Client: The target is SPRY domain-containing protein 7, from Decapoda.

Target sequence: MAMYLCCLRQLCGAAPHPTMPARTTPTIILDTGYMGHEVVIVKNGVRICGTGGALGNIPILQNKAYFEVKLQQSGVWGLGIATRNTNLNKVPMGEDTQSWVLCSEGAVRHNGEEKYKIADIPQEGDILGVTYDHVELNFFINGKPTNTPVTSFKGTVYPALYVDDGAIMDVTFENFSYGPPPGYDSIMVEKSLLEND

Starting nanobody, numbered sequentially: EVQLVESGGGVVQPGGSLRLSCAASGFGLILLMEYWYRQAAGIERELIARISADGITYYVDSVKGRFTISRDNSENTMYLQMNSLRAEDTGLYYCAALLADIVTERTSKYWGQGTLVTVSS

Every structure and binding effect discussed here is computed, not measured. How does Y58W+T107V fare?

Consultant: It scores above the starting design. In the binder's CDR2, Trp58 rests against target His37, as the tyrosine does. In CDR3, Val107 keeps threonine's backbone hydrogen bond to target Gln73 and its contact with Ile168. A broader ring or a more hydrophobic side chain might improve the packing, but this variant cannot separate the two. It becomes the parent, the design on which further mutations are made.

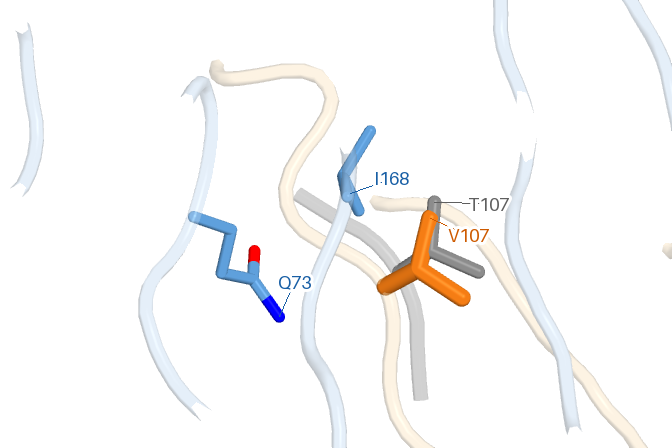
T107V beside target Gln73 and Ile168, with the old side chain in gray, the new one in orange and target residues in blue. Only one of the repeated predictions is pictured each time, with dashes for its possible hydrogen bonds; the text follows the consensus of the predictions, so the two can differ.

Client: What about S108K, also in CDR3?

Consultant: It scores level with the parent, so Ser108 stays. Neither serine nor lysine makes a lasting contact with the target. Elsewhere, binder Phe27 meets target Met1, and binder Leu31 and Asn76 meet target Leu5, without any net predicted benefit.

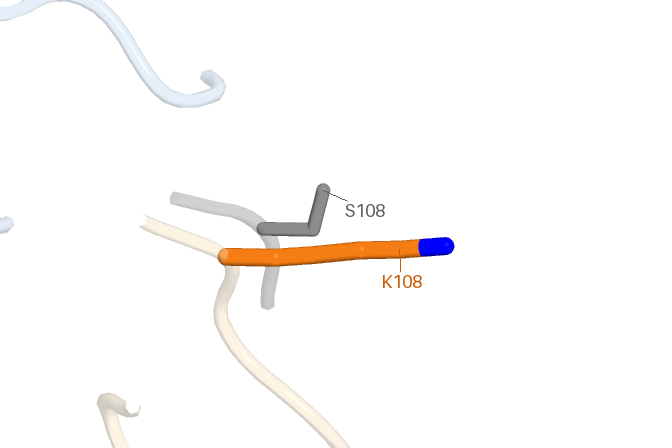
S108K, with no target residue near enough to draw.

Client: And L31V in CDR1?

Consultant: That is computed to be favorable, and it joins the parent. Leu31 only grazes target Tyr4, and the shorter valine has no consistent partner. Meanwhile, binder Leu98 gains a contact with target Cys49, so the benefit may be indirect, through how the loops settle.

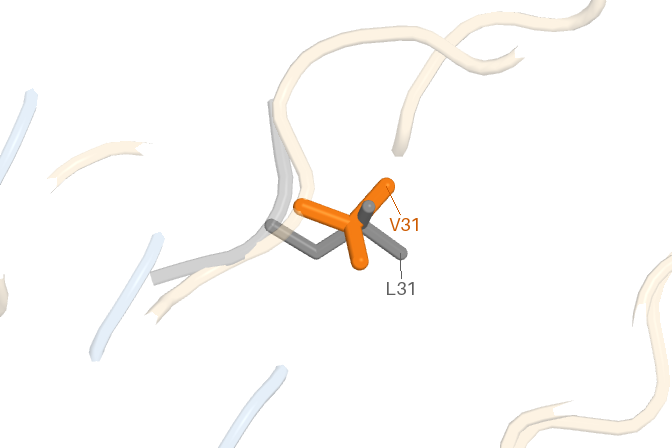
L31V, with no target residue within drawing range.

Client: What does L32V do next door?

Consultant: It scores far below the parent. Leu32 lies against Val40, on a target strand, whereas with valine the binder has no reliable predicted placement. Valine is still hydrophobic, so the likely problem is its shorter reach or its branching close to the backbone.

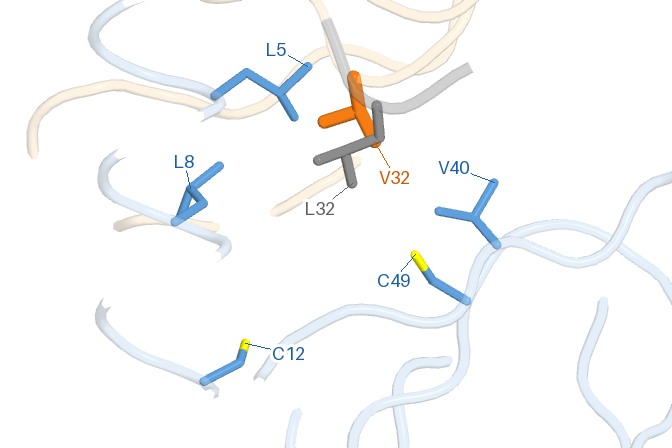
L32V among target Leu5, Leu8, Cys12, Val40 and Cys49.

Client: How does R50L in CDR2 compare?

Consultant: It is expected to hurt. Arg50 donates a hydrogen bond to the backbone of target His37. Leucine touches His37 and Glu38, but its side chain cannot form that bond. The binder also shifts, and its Leu98 loses target Cys49. Nonpolar contact seems a poor substitute for the polar link.

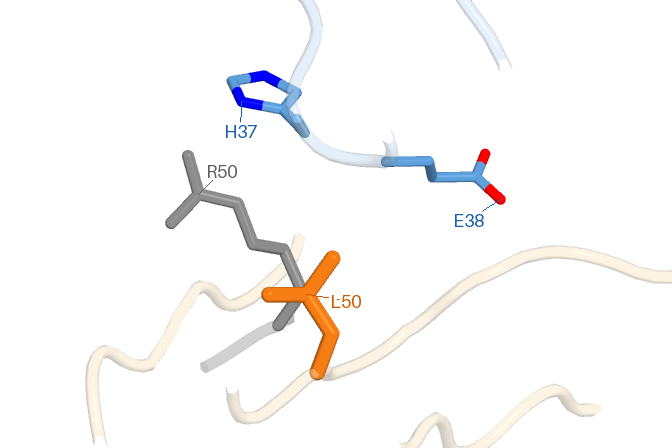
R50L next to target His37 and Glu38.

Client: What happens with the reversion V107T?

Consultant: It is computed to be neutral, and Val107 stays. Threonine keeps the bond to target Gln73, which comes from the backbone, but drops the contact with Ile168. This suggests that the earlier paired gain owes more to Trp58 than to Val107.

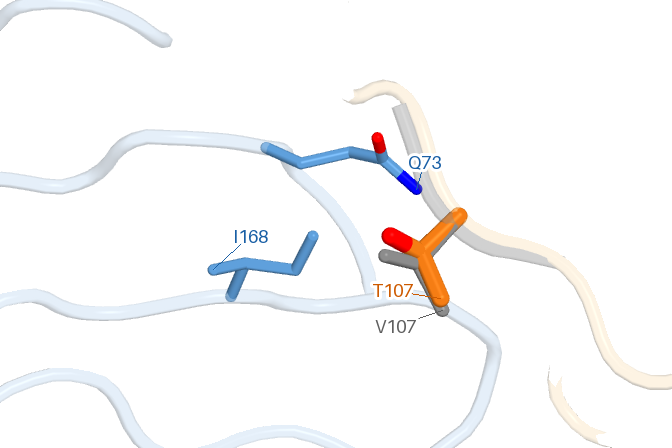
V107T with target Gln73 and Ile168.

Client: What about I30L+D101Y?

Consultant: The pair underperforms the parent in silico. In CDR1, Ile30 brushes target Cys7, while Leu30 has no regular partner. In CDR3, neither Asp101 nor Tyr101 holds a contact. The binder sits differently, but these contacts explain little, and neither mutation can be singled out.

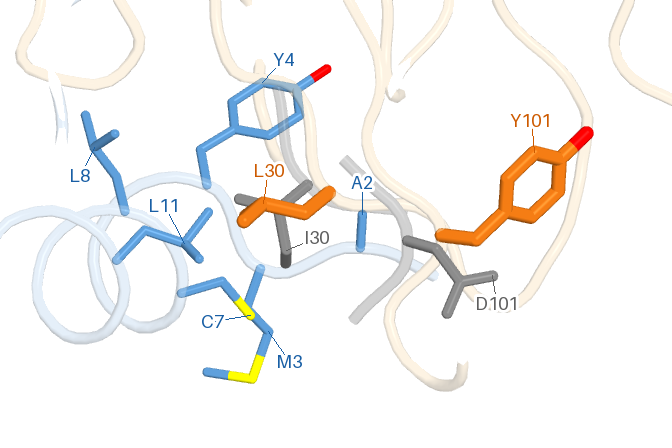
I30L+D101Y near target Ala2, Met3, Tyr4, Cys7, Leu8 and Leu11.

Client: And Y35N+D54G?

Consultant: This variant is computed to be unfavorable. Tyr35 in CDR1 leans on target Glu38 and hydrogen-bonds to its backbone, whereas asparagine hardly reaches it. Position 54 in CDR2 has no stable target contact either way. The binder moves, and its Met33 picks up Glu38. The cost could come from the small polar residue at 35, from glycine loosening CDR2, or from both.

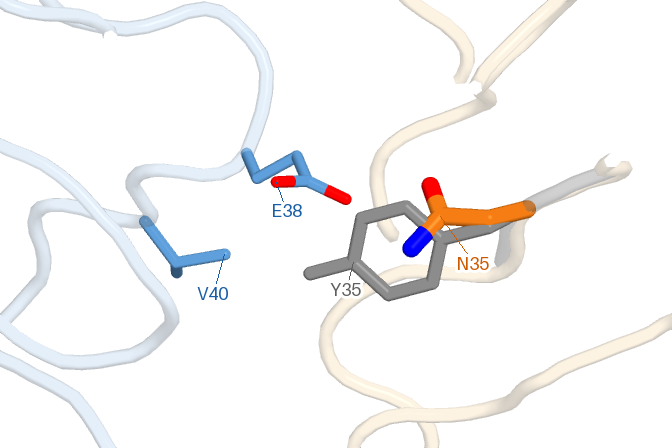
Y35N beside target Glu38 and Val40.

Client: How does V31I+W58Y do?

Consultant: It scores below the parent. Ile31 gains a contact with target Tyr4. Tyr58 both touches and hydrogen-bonds to target His37, as Trp58 does in the current parent, so no lost contact accounts for the drop. The result fits a preference for a small residue at 31 or a large ring at 58, without distinguishing them.

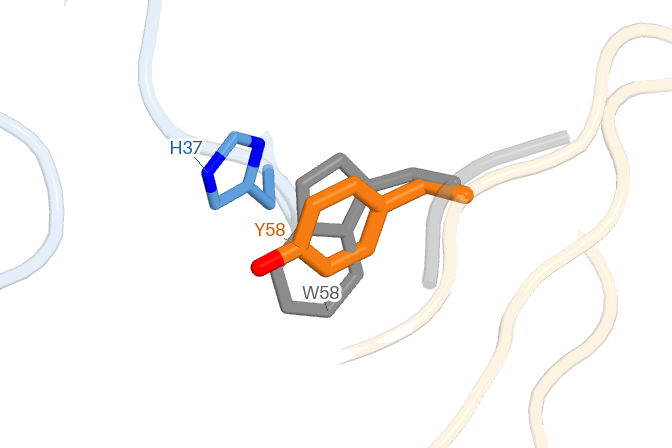
W58Y against target His37.

Client: What does Y35I do?

Consultant: It outperforms the parent in silico and is carried forward. Isoleucine gives up tyrosine's hydrogen bond to the backbone of target Glu38 and only skims that residue, while binder Met33 gains contact with it. The bond therefore looks dispensable. Since Y35N+D54G shows similar contact changes, these alone do not explain the gain. Perhaps a hydrophobic, beta-branched residue better supports the binder's own strand.

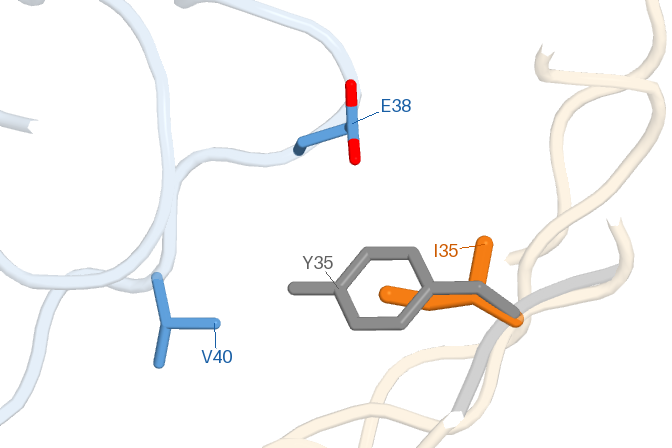
Y35I beside target Glu38 and Val40.

Client: What about E105D in CDR3?

Consultant: It is expected to make little difference, so Glu105 remains. Glutamate forms salt bridges with target Lys43 and Arg47. The shorter aspartate keeps the one to Lys43, and the binder repositions. A negative charge near this basic patch may be enough, though no variant here removes the charge to check.

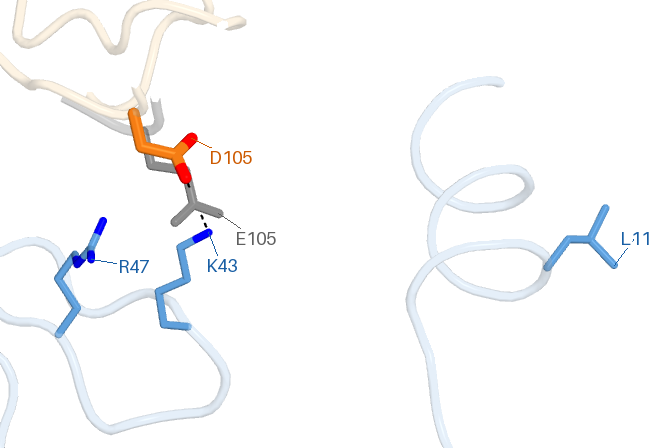
E105D with target Leu11, Lys43 and Arg47.

Client: And L98V in the same loop?

Consultant: That mutation is expected to hurt. Leu98 nestles against target Val40, Cys49 and Gly50, while valine retains only a glancing contact with Val40. It is probably too short to cover this largely nonpolar patch.

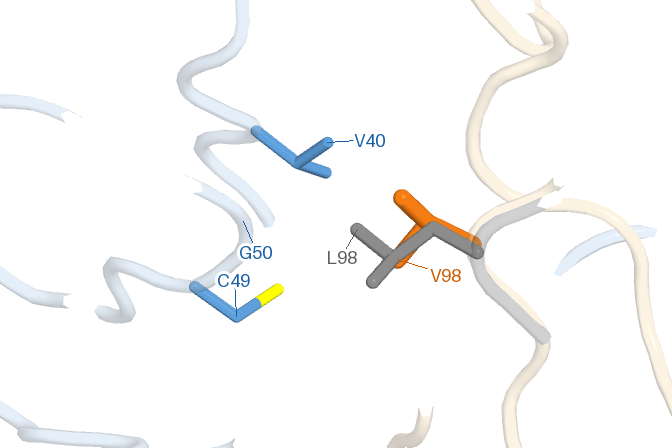
L98V facing target Val40, Cys49 and Gly50.

Client: How does R50H+A53Y in CDR2 fare?

Consultant: It underperforms the parent in silico. His50 keeps the hydrogen bond to the backbone of target His37 and also rests against that residue. Ala53 touches target Leu8, and tyrosine adds Cys12, Val40, Val42 and a hydrogen bond to the Ile41 backbone. Binder Ile30 gains target Cys7 and Leu8, and the backbone of binder Val31 bonds to target Tyr4, but binder Arg106 loses its hydrogen bond to target Gln73. A wider set of contacts need not mean stronger predicted binding.

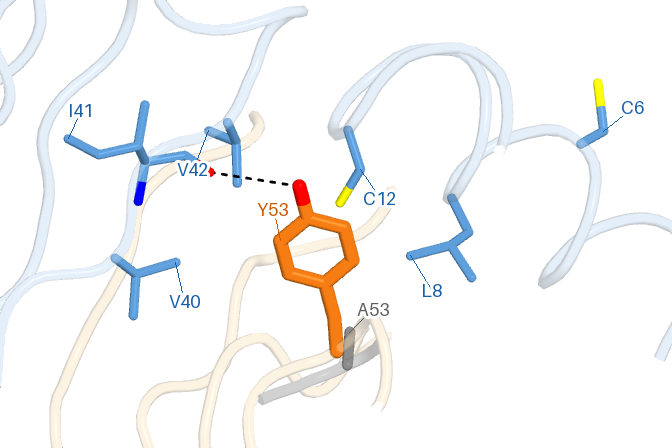
A53Y among target Cys6, Leu8, Cys12, Val40, Ile41 and Val42.

Client: What does V107T do now that the parent carries Ile35?

Consultant: It again scores about even, and the parent keeps valine. Here Val107 touches target Cys49 and Ile168. Threonine loses Cys49 but retains Ile168 and the backbone bond to Gln73. The two side chains have similar shapes, which may be why either serves.

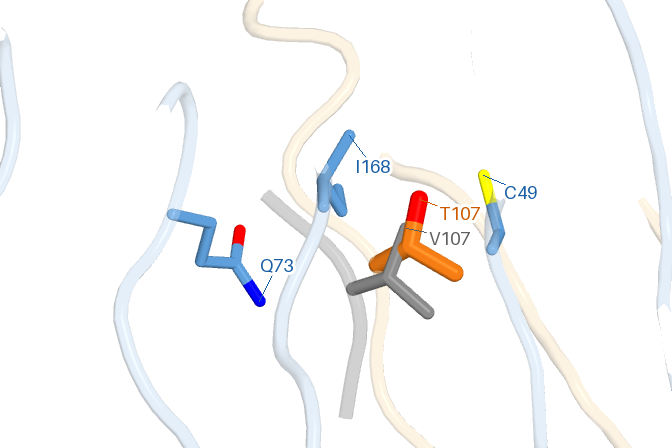
V107T with target Cys49, Gln73 and Ile168.

Client: And R50H alone?

Consultant: It is computed to be strongly unfavorable. Arg50 bonds to the backbone of target His37, but with histidine no dependable arrangement of the complex emerges. Histidine is shorter and mostly uncharged, which may matter here. The milder loss with R50H+A53Y suggests that Tyr53 partly compensates, though it does not show that A53Y would help alongside arginine.

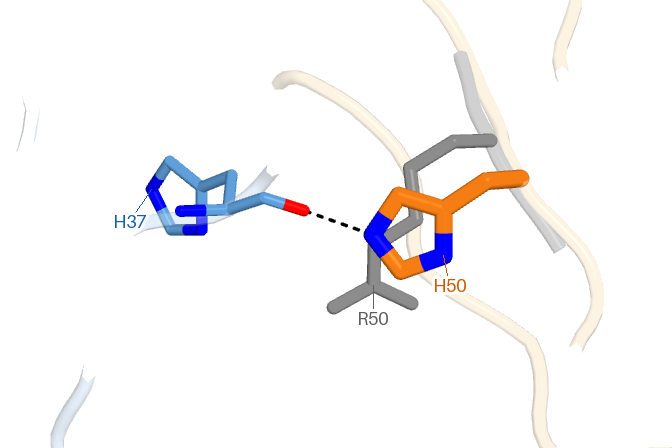
R50H near target His37.

Client: What happens with L98S?

Consultant: It scores far below the parent. Where leucine covers target Val40, Cys49 and Gly50, serine leaves the binder's whole placement uncertain. Being both small and polar, it presumably sacrifices even the hydrophobic character that valine preserves.

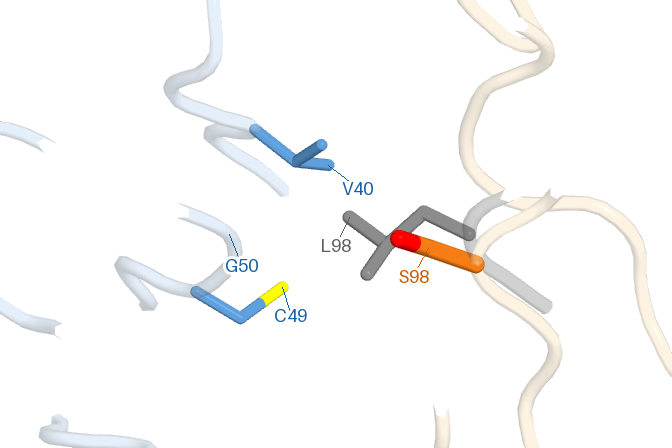
L98S with target Val40, Cys49 and Gly50.

Client: How about R50Q?

Consultant: It is expected to hurt badly. Glutamine makes only faint contact with target His37 and lacks arginine's bond to that backbone, so polarity alone seems insufficient. With leucine and histidine also falling short, arginine's combination of length, charge and hydrogen-bond donors is the likely advantage.

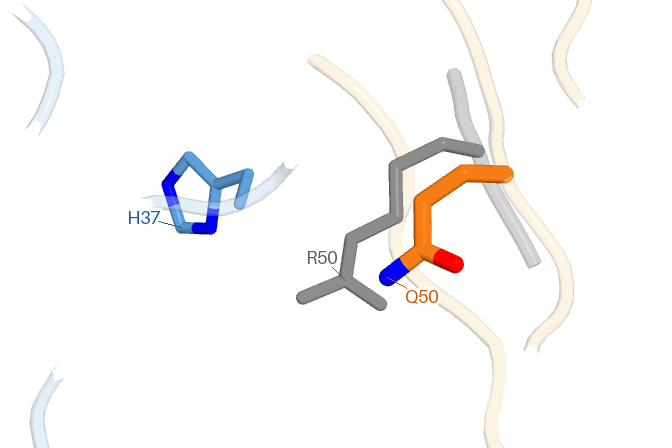
R50Q near target His37.

Client: And L98I?

Consultant: It underperforms the parent in silico. Leucine's close fit against target Val40, Cys49 and Gly50 gives way to marginal contacts with Glu38, Val40 and Gly50. Isoleucine is just as large and similarly hydrophobic, so shape appears to matter too: like valine, it branches next to the backbone.

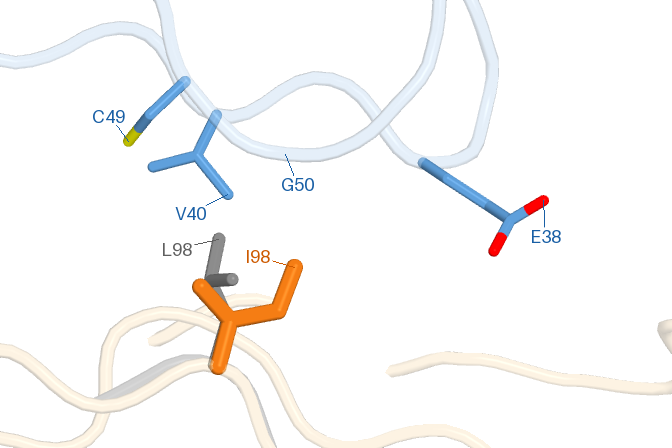
L98I facing target Glu38, Val40, Cys49 and Gly50.

Client: Which design comes out best overall?

Consultant: The one carrying L31V+Y35I+Y58W+T107V. It scores far above the starting design, and its interface is predicted with moderate confidence.

Its sequence: EVQLVESGGGVVQPGGSLRLSCAASGFGLIVLMEIWYRQAAGIERELIARISADGITWYVDSVKGRFTISRDNSENTMYLQMNSLRAEDTGLYYCAALLADIVTERVSKYWGQGTLVTVSS

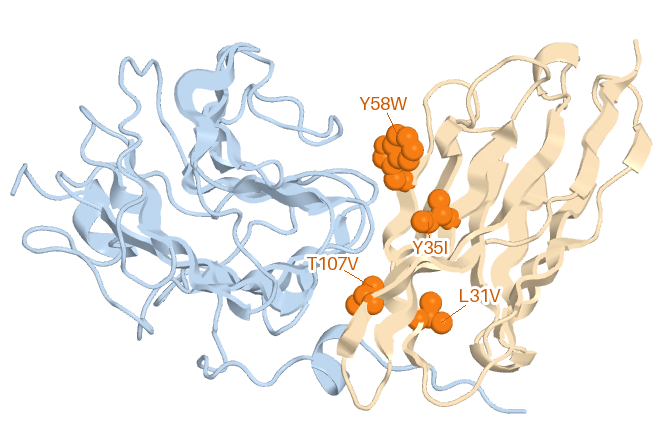
The whole final complex, with the target in pale blue, the binder in pale orange and the side chains that differ from the start as orange spheres.

Client: So what does this target want from a binder?

Consultant: The predictions favor hydrophobic cover for target Val40, supplied by binder Leu32, Met33 and Leu98, with Leu98 also reaching target Cys49 and Gly50. At target His37, they favor arginine at binder position 50 and probably tryptophan at 58. Valine at 31 and isoleucine at 35 are preferred despite little direct contact.

Around that center, the modelled charges are complementary: binder Glu105 pairs with target Lys43 and Arg47, binder Arg106 with target Glu124, and binder Lys109 with target Glu38, which framework Tyr37 and Leu47 also touch. Of those binder residues only Glu105 is varied, and aspartate does about as well. Binder position 107 holds target Gln73 through its backbone and accepts valine or threonine.

The predictions argue against replacing Arg50, swapping Leu32 or Leu98 for a beta-branched residue, putting a small polar residue at 98, or treating extra contacts as a gain in themselves.